User: The target is a DUF493 domain-containing protein from Planctomycetaceae: MKNHLPPQDLLEATHDFPCPYTFKIIGLANESFIQDVVSAVRKGMQFDFDPPYESRESSGGKHIALTFEPVAENSTQVLSVYSEIQTIEGVILLL

The starting antibody Fv, numbered sequentially along each chain: VH: EVQLVQSGAEVKKPGASVKVSCKASGYTFIRYVMHWVRQAPGQGLEWIGGILPVIEEPKYRQKFQGRVTMTADTSTSTVYMELSSLRSEDTAVYYCARAEVGTGLGIFASPFDVWGQGTLVTVSS VL: DVQVTQSPSSLSASVGDRVTITCRSSQSLQLDYFKELLSWYLHKPGKAPQLLIYEVSNRASGVPDRFSGSGSGTDFTLTISSLQPEDFATYYCMQTASAPPTFGQGTKVEIK

This is the structural model for those sequences.
């Protein structure tokens, strides 16, 4: 796969942590995928609660984009979320 | 082999619209961005916009905002660009080009690695 | 928008010559990151453009060793070490470090 995660020092150079960080994940439009992504963001952020998100389905309803904008304390948190998301079946793109 | 095959040349009058197609093959269509670039006679290359087909999320250069519409049909692996209110300065060869998507870098960060053959659009009164 | 300007706008050279084309951006493309997002394209009349170099210095697949890229910050260079007859073309740089993507105006290379 050619989807490489951003290097940690790139994240630190482009963001003043703590800051809001946008995670946008595109995959199959089903409840299992959504639950897996919400769980992955929660785990990577070490939250006690399900993170809020916005969703947008494709015009044909086959795919969904999930957008989270939590406050990330540091680049390690961001990379932890990416690592969790990469294991999810049904992820098409991690933006 | 990765291929982008565009629709044929068009001749239009000022004020009309044109819709150019770009059919992709040989790769996973929904995992790449499709860009549109044009070249007017005697001019350089100009980016028009791009679209992420999987969710139909287009972005346009500001000068084209309001005149251009980009759409995708994932069932046929085809991207379309429609340009309206045509003027003589819109005469150009229009290219589609694909690019990878990098995580955390945005859809504009990657080079345009495969290009279509081009579609000549002529706007004349 | 970030502007990129190429120099020269055209040149004539003989087979075997070393050719150098420069691309200058209106602002630094270097943000202390691993890559500067500048690419080079070759465009022949009647053909699709072809990616030659990406991220300043990486050759795209199938591109001959005679093509190389260098530079940093605002100043970038495409070098053709030994010009071949098939290298007659117009060359463009493109930056993608800041949206929207922008191309240089092109450099036409003519073979004497």
């Amino acid at each position: 796969m050619k989807n490489h995660l951003p290097p940690q020092d790139l994240l630190e150079a482009t963001h003043d942590f703590p800051c809001p960080y946008t995670f946008k994940i595109i995959g199959l439009a089903n409840e299992s995928f959504i639950q897996d992504v919400v769980s992955a963001v929660r785990k990577g952020m070490q939250f006690d609660f399900d993170p809020p998100y916005e969703s947008r389905e494709s015009s044909g309803g086959k795919h969904i984009a999930l957008t989270f904008e939590p406050v990330a304390e540091n680049s390690t948190q961001v990379l932890s979320v990416y690592s969790e998301i990469q294991t999810i079946e049904g992820v098409i793109l991690l933006l | 082999e990765v291929q982008l095959v565009q629709s044929g040349a068009e001749v239009k009058k000022p004020g009309a619209s044109v819709k150019v197609s770009c059919k992709a093959s040989g790769y996973t269509f929904i995992r790449y961005v499709m860009h549109w670039v044009r070249q007017a006679p005697g001019q350089g290359l100009e980016w028009i916009g791009g679209i992420l087909p999987v969710i139909e999320e287009p972005k346009y250069r500001q000068k084209f905002q309001g005149r251009v519409t980009m759409t995708a049909d994932t069932s046929t692996s085809t991207v379309y660009m429609e340009l309206s209110s045509l003027r003589s300065e819109d005469t150009a060869v229009y290219y589609c080009a694909r690019a990878e998507v990098g995580t955390g870098l945005g859809i504009f960060a990657s080079p345009f690695d495969v290009w279509g053959q081009g579609t000549l659009v002529t706007v004349s009164s | 928008d970030v502007q990129v300007t190429q120099s020269p706008s055209s040149l004539s050279a003989s087979v075997g010559d070393r050719v150098t084309i420069t691309c200058r951006s209106s602002q630094s493309l270097q943000l202390d990151y691993f890559k500067e997002l500048l690419s080079w394209y070759l465009h022949k009349p009647g053909k699709a453009p072809q990616l030659l170099i990406y991220e300043v210095s990486n050759r795209a697949s199938g591109v001959p060793d005679r093509f190389s890229g260098s530079g940093s910050g605002t100043d970038f260079t495409l070098t053709i070490s030994s010009l071949q007859p098939e290298d007659f073309a117009t060359y463009y740089c493109m930056q993608t470090a800041s949206a929207p993507p922008t191309f240089g105006q092109g450099t036409k290379v003519e073979i004497k």

All structures and binding outcomes here are computed rather than measured.

VH I30 rests against target I92. Would I30L be a gain or a loss for binding?

Model: A predicted gain, so I30L joins the parent sequence. Leucine only grazes target H63, I92 and L93, but VH I107 now meets target L95, so the benefit may be indirect.

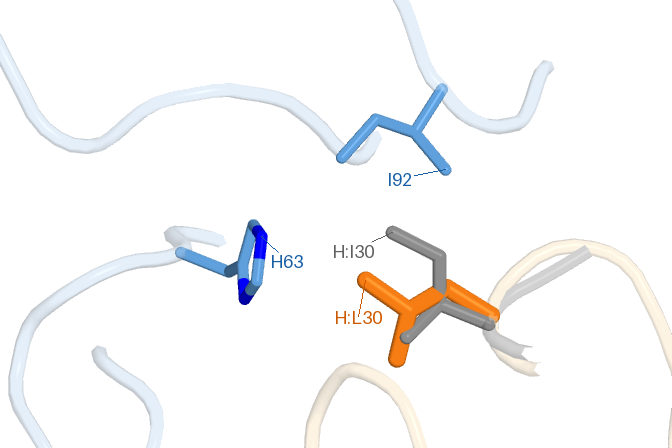
VH I30L near target H63 and I92, with the old side chain gray, the new one orange and target residues blue. Here and below, any dashes link polar atoms that lie close in one sampled model; the discussion ignores those that don't recur across predictions.

User: VH E57 forms a salt bridge with target K24. Does binding rise after E57Y?

Model: No, it is predicted to fall. Tyrosine merely brushes target R56, and VH T103 loses contact with target P6. Giving up the charge pair is the likely cost.

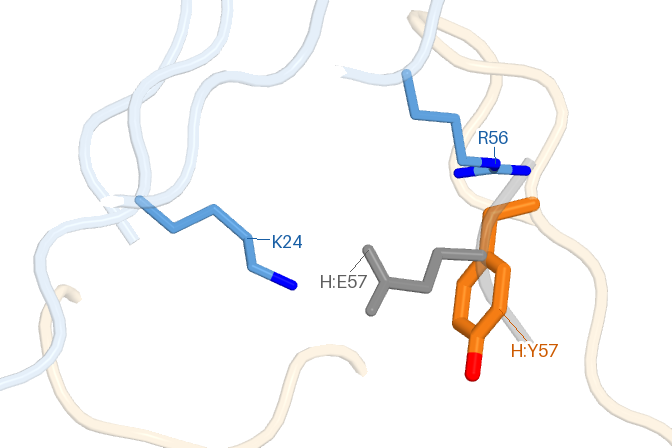
VH E57Y with target K24 and R56.

User: VH V54, in CDR-H2, nestles against target I26, H63 and I92. Is the V54W variant better, worse or tied?

Model: Far worse in the predictions, which give no reliable bound structure. Tryptophan is probably too bulky for the space valine fills.

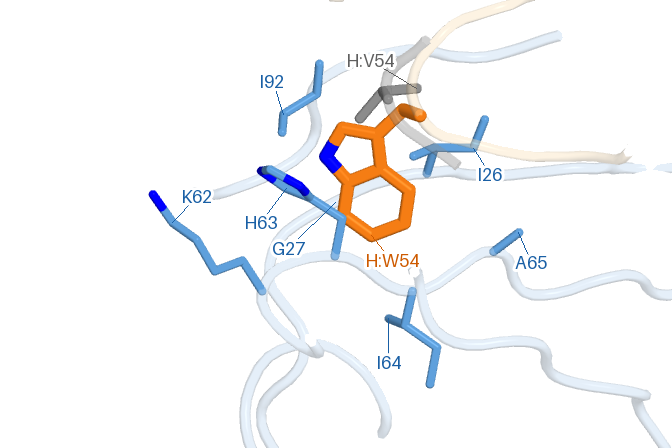
VH V54W laid onto the parent's pose, among target residues including I26, H63 and I92.

User: VH I55 contacts target I26, I64 and A65, and its backbone hydrogen-bonds to target R56. Would I55D make the binder better?

Model: Probably not; predicted binding is worse. Aspartate keeps the backbone bond and the I26 contact, and adds salt bridges to target K24 and R56, but loses I64 and A65. Nonpolar packing seems worth more here than extra charge pairs.

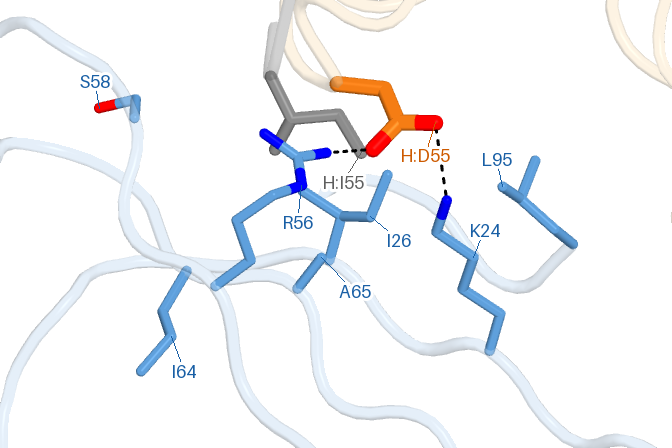
VH I55D among target residues including K24, I26, R56 and A65.

User: Is binding gained or reduced with VH V54L, at the valine touching target I26, H63 and I92?

Model: Greatly reduced, by prediction, and again no dependable pose emerges. Leucine is just one carbon larger and branches differently, which suggests a tight requirement for shape.

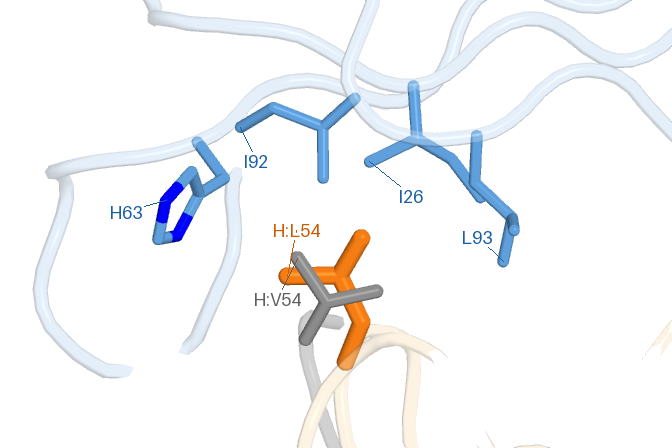
VH V54L with target I26, H63, I92 and L93.

User: VH T103, in CDR-H3, touches target P6, Y82 and L94 and hydrogen-bonds to the L94 backbone. VL Y33 has no lasting contact. Would VH T103V with VL Y33P be a gain or a loss?

Model: A predicted loss. Valine keeps the packing and adds target H4, but lacks the hydroxyl for the hydrogen bond. The proline makes no stable contact, though it could reshape its loop. This variant cannot separate the two effects.

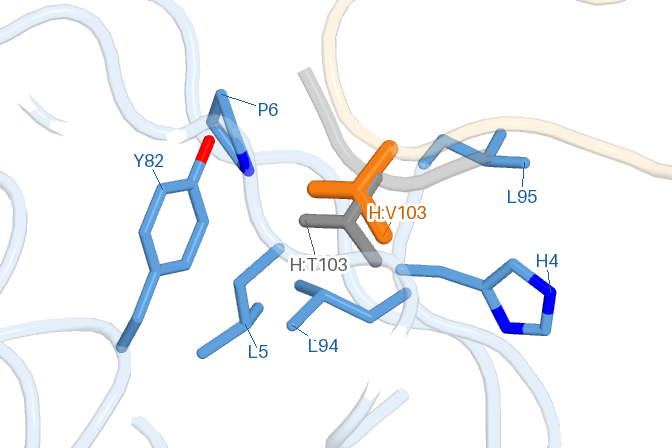
VH T103V among target residues including H4, P6, Y82 and L94.

User: VL D32, in CDR-L1, lightly touches target D9, L10 and A13. Does binding rise after D32S?

Model: Yes, it is predicted to rise, and D32S enters the parent sequence. Serine still only skims D9 and L10, so the gain plausibly comes from removing a negative charge near D9.

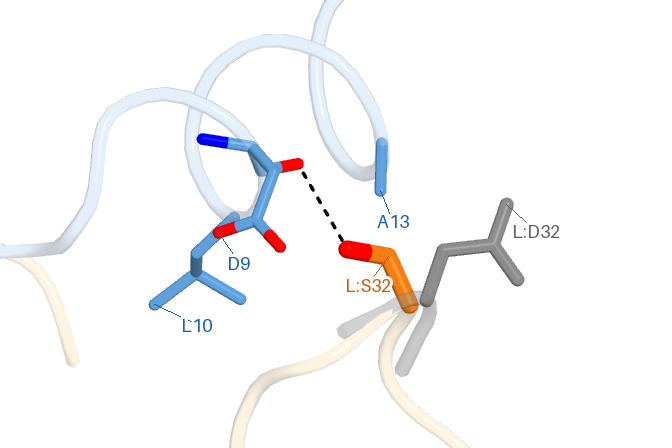
VL D32S with target D9, L10 and A13.

User: VH V101 lies against target L93 and L95, and VL Y33 now touches target D9. Tag VH V101A with VL Y33D as better, worse or a tie.

Model: Much worse, as modelled. Alanine reaches only L93, the aspartate sits near the like-charged D9, and VH I55 loses some packing. Both a thinner hydrophobic contact and repulsion could contribute.

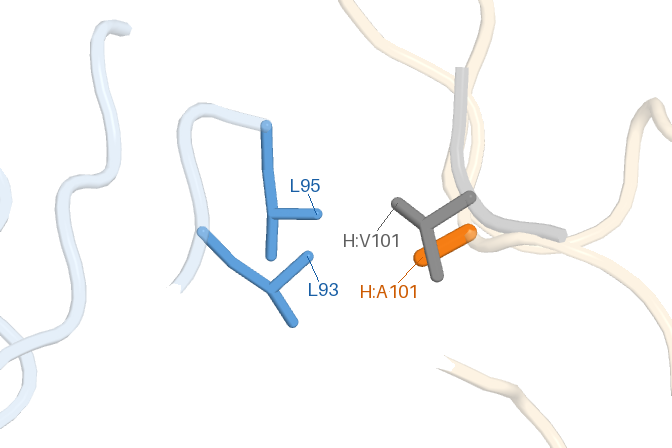
VH V101A with target L93 and L95.

User: VH I55 now touches target I26, R56 to S58 and H63 to A65. VH T103 retains its contacts and also hydrogen-bonds to target N3. Would I55T with T103L improve the binder?

Model: Probably not; the prediction is far worse, with no trustworthy pose. Threonine offers less nonpolar surface and leucine has no hydroxyl, but neither substitution can be singled out.

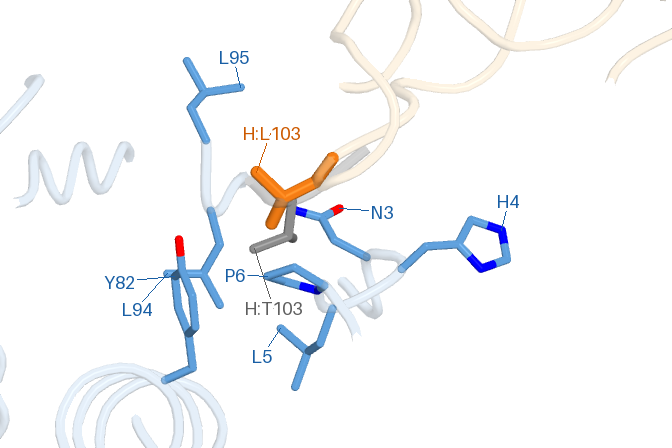
VH T103L among target residues including N3, P6, Y82 and L94.

User: VH T103 hydrogen-bonds to target N3 and L94. Is binding gained or reduced with T103V alone?

Model: Reduced, in the model. Valine still contacts target P6, Y82 and L94, but both hydrogen bonds vanish. Since valine and threonine are nearly the same shape, this points to the hydroxyl.

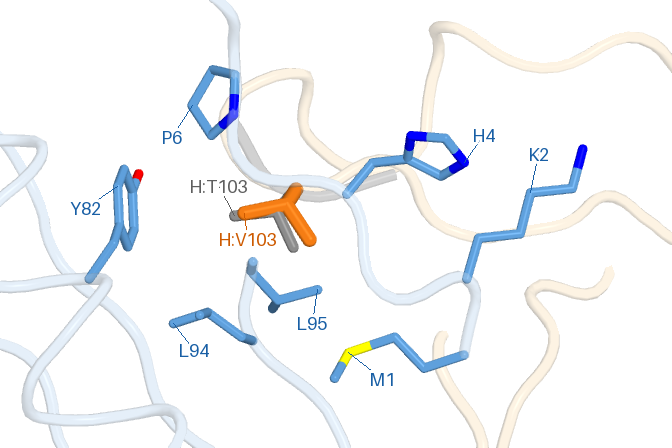
VH T103V among target residues including P6, Y82, L94 and L95.

User: VH E56 hydrogen-bonds to target S59 and, through its own backbone, to target R56. Would E56N be a gain or a loss?

Model: Neither one, by prediction, so the parent sequence keeps E56. Asparagine holds no persistent contact. New contacts elsewhere, including a hydrogen bond from VL S32 to target D9, may compensate.

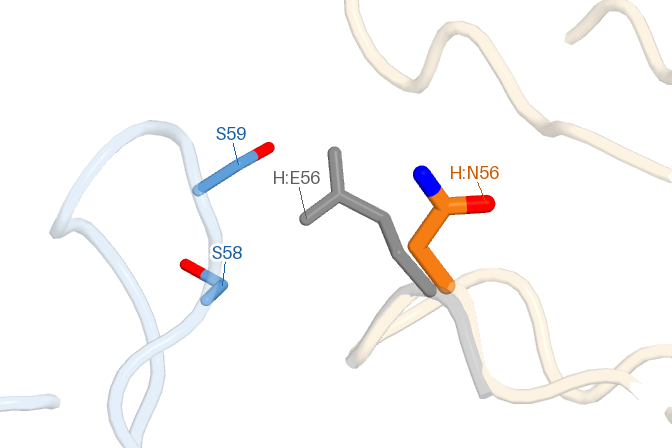
VH E56N with target S58 and S59.

User: VH L105 just grazes target L10. Does binding rise after L105D?

Model: No, predicted binding falls sharply. Aspartate finds no steady partner, VH T103 loses target P6 and Y82, and VH I55 loses target I26. A charge here may unsettle CDR-H3 and shift the wider interface.

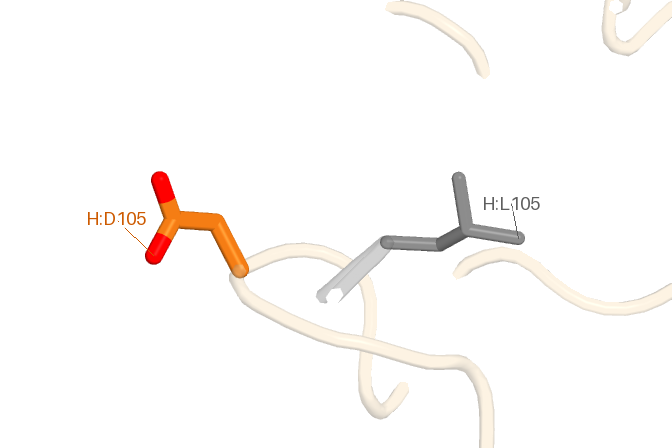
VH L105D, with the parent laid onto the variant's pose.

User: VH V101 sits on target L93 and L95. Is the V101M variant better, worse or tied?

Model: Far worse, as computed. Methionine touches the same leucines, but VH I55 loses target E57 and H63, and VH E56 loses its backbone bond to target R56. The longer side chain may nudge the target away from CDR-H2.

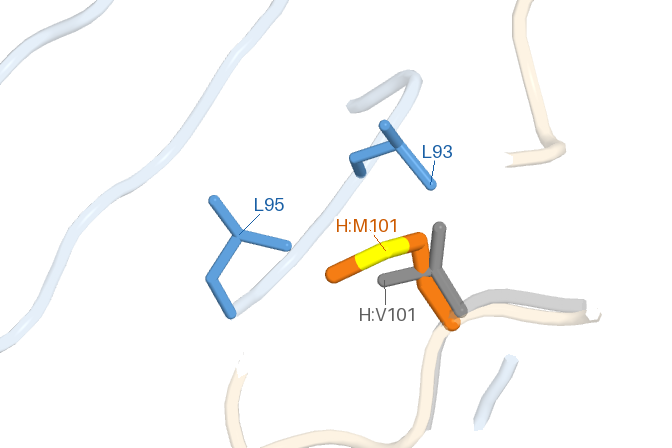
VH V101M with target L93 and L95.

User: VH R31 hydrogen-bonds to the backbone of target I92, and VL F34 leans on target P7. Would VH R31K with VL F34D make the binder better?

Model: Probably, yes. Predicted binding improves, and both join the parent sequence. Lysine only brushes target I92 and L93, and aspartate lies near the like-charged target D9, so their own contacts do not explain the gain. VH L105 and VL K35 now settle against target L10, which may help, but neither substitution can be credited alone.

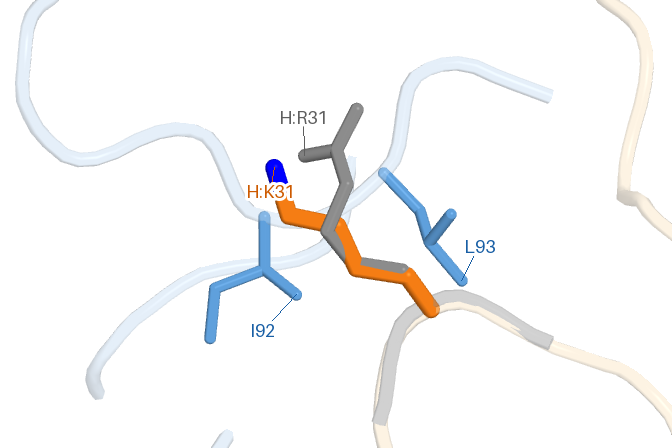
VH R31K with target I92 and L93.

User: VL Q30 has no consistent target contact. Is binding gained or reduced with Q30R?

Model: Neither; predicted binding is about the same, and Q30 stays. Arginine also finds no partner, which probably explains the indifference.

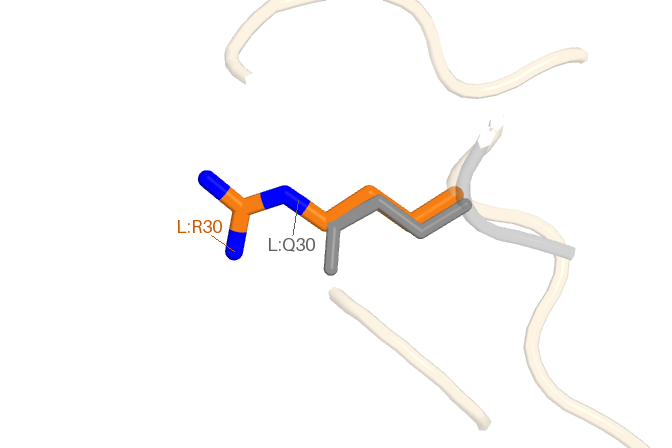
Close-up of VL Q30R.

User: VH E57 still pairs with target K24. Would E57R be a gain or a loss?

Model: A predicted loss. Arginine puts positive charge near target K24 and R56, and VH E56 loses its backbone bond to R56 and its packing against target S59. Together with E57Y, this suggests the position needs a negative charge.

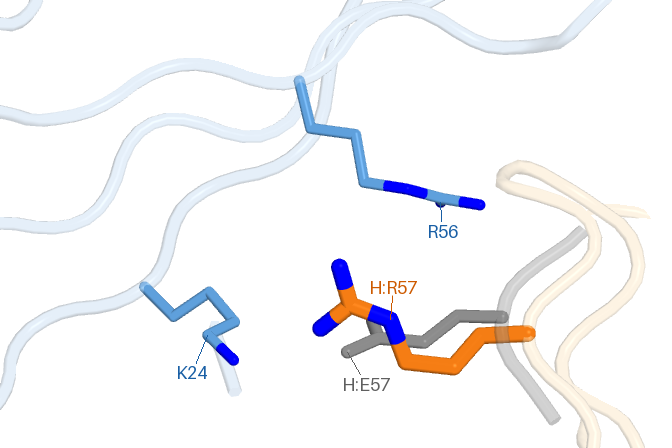
VH E57R with target K24 and R56.

User: Which variant ranks highest overall?

Model: The one carrying VH I30L and R31K with VL D32S and F34D, predicted to bind far better than the start: VH: EVQLVQSGAEVKKPGASVKVSCKASGYTFLKYVMHWVRQAPGQGLEWIGGILPVIEEPKYRQKFQGRVTMTADTSTSTVYMELSSLRSEDTAVYYCARAEVGTGLGIFASPFDVWGQGTLVTVSS VL: DVQVTQSPSSLSASVGDRVTITCRSSQSLQLSYDKELLSWYLHKPGKAPQLLIYEVSNRASGVPDRFSGSGSGTDFTLTISSLQPEDFATYYCMQTASAPPTFGQGTKVEIK

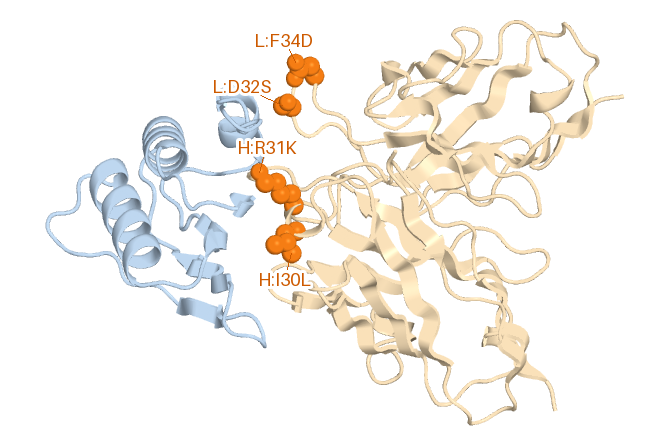
The final complex, with the target pale blue, the binder pale orange and side chains that differ from the start as orange spheres.

User: What does this target want from a binder?

Model: The predictions favor closely fitted aliphatic side chains from CDR-H2 and CDR-H3. VH V54 and I55 cover the strand surface around target I26 and H63, while VH L52 and V101 cover target L93 and L95. They also favor two polar anchors: an acid at VH 57 for target K24, and threonine at VH 103 for the backbone of target L94. Near target D9 and L10, they prefer leucine at VH 105 and a small neutral residue at VL 32. VH 56 and VL 30 appear more tolerant.

They argue against extra bulk at VH 54 or 101, aspartate at VH 55 or 105, a positive charge at VH 57, and removing the hydroxyl at VH 103.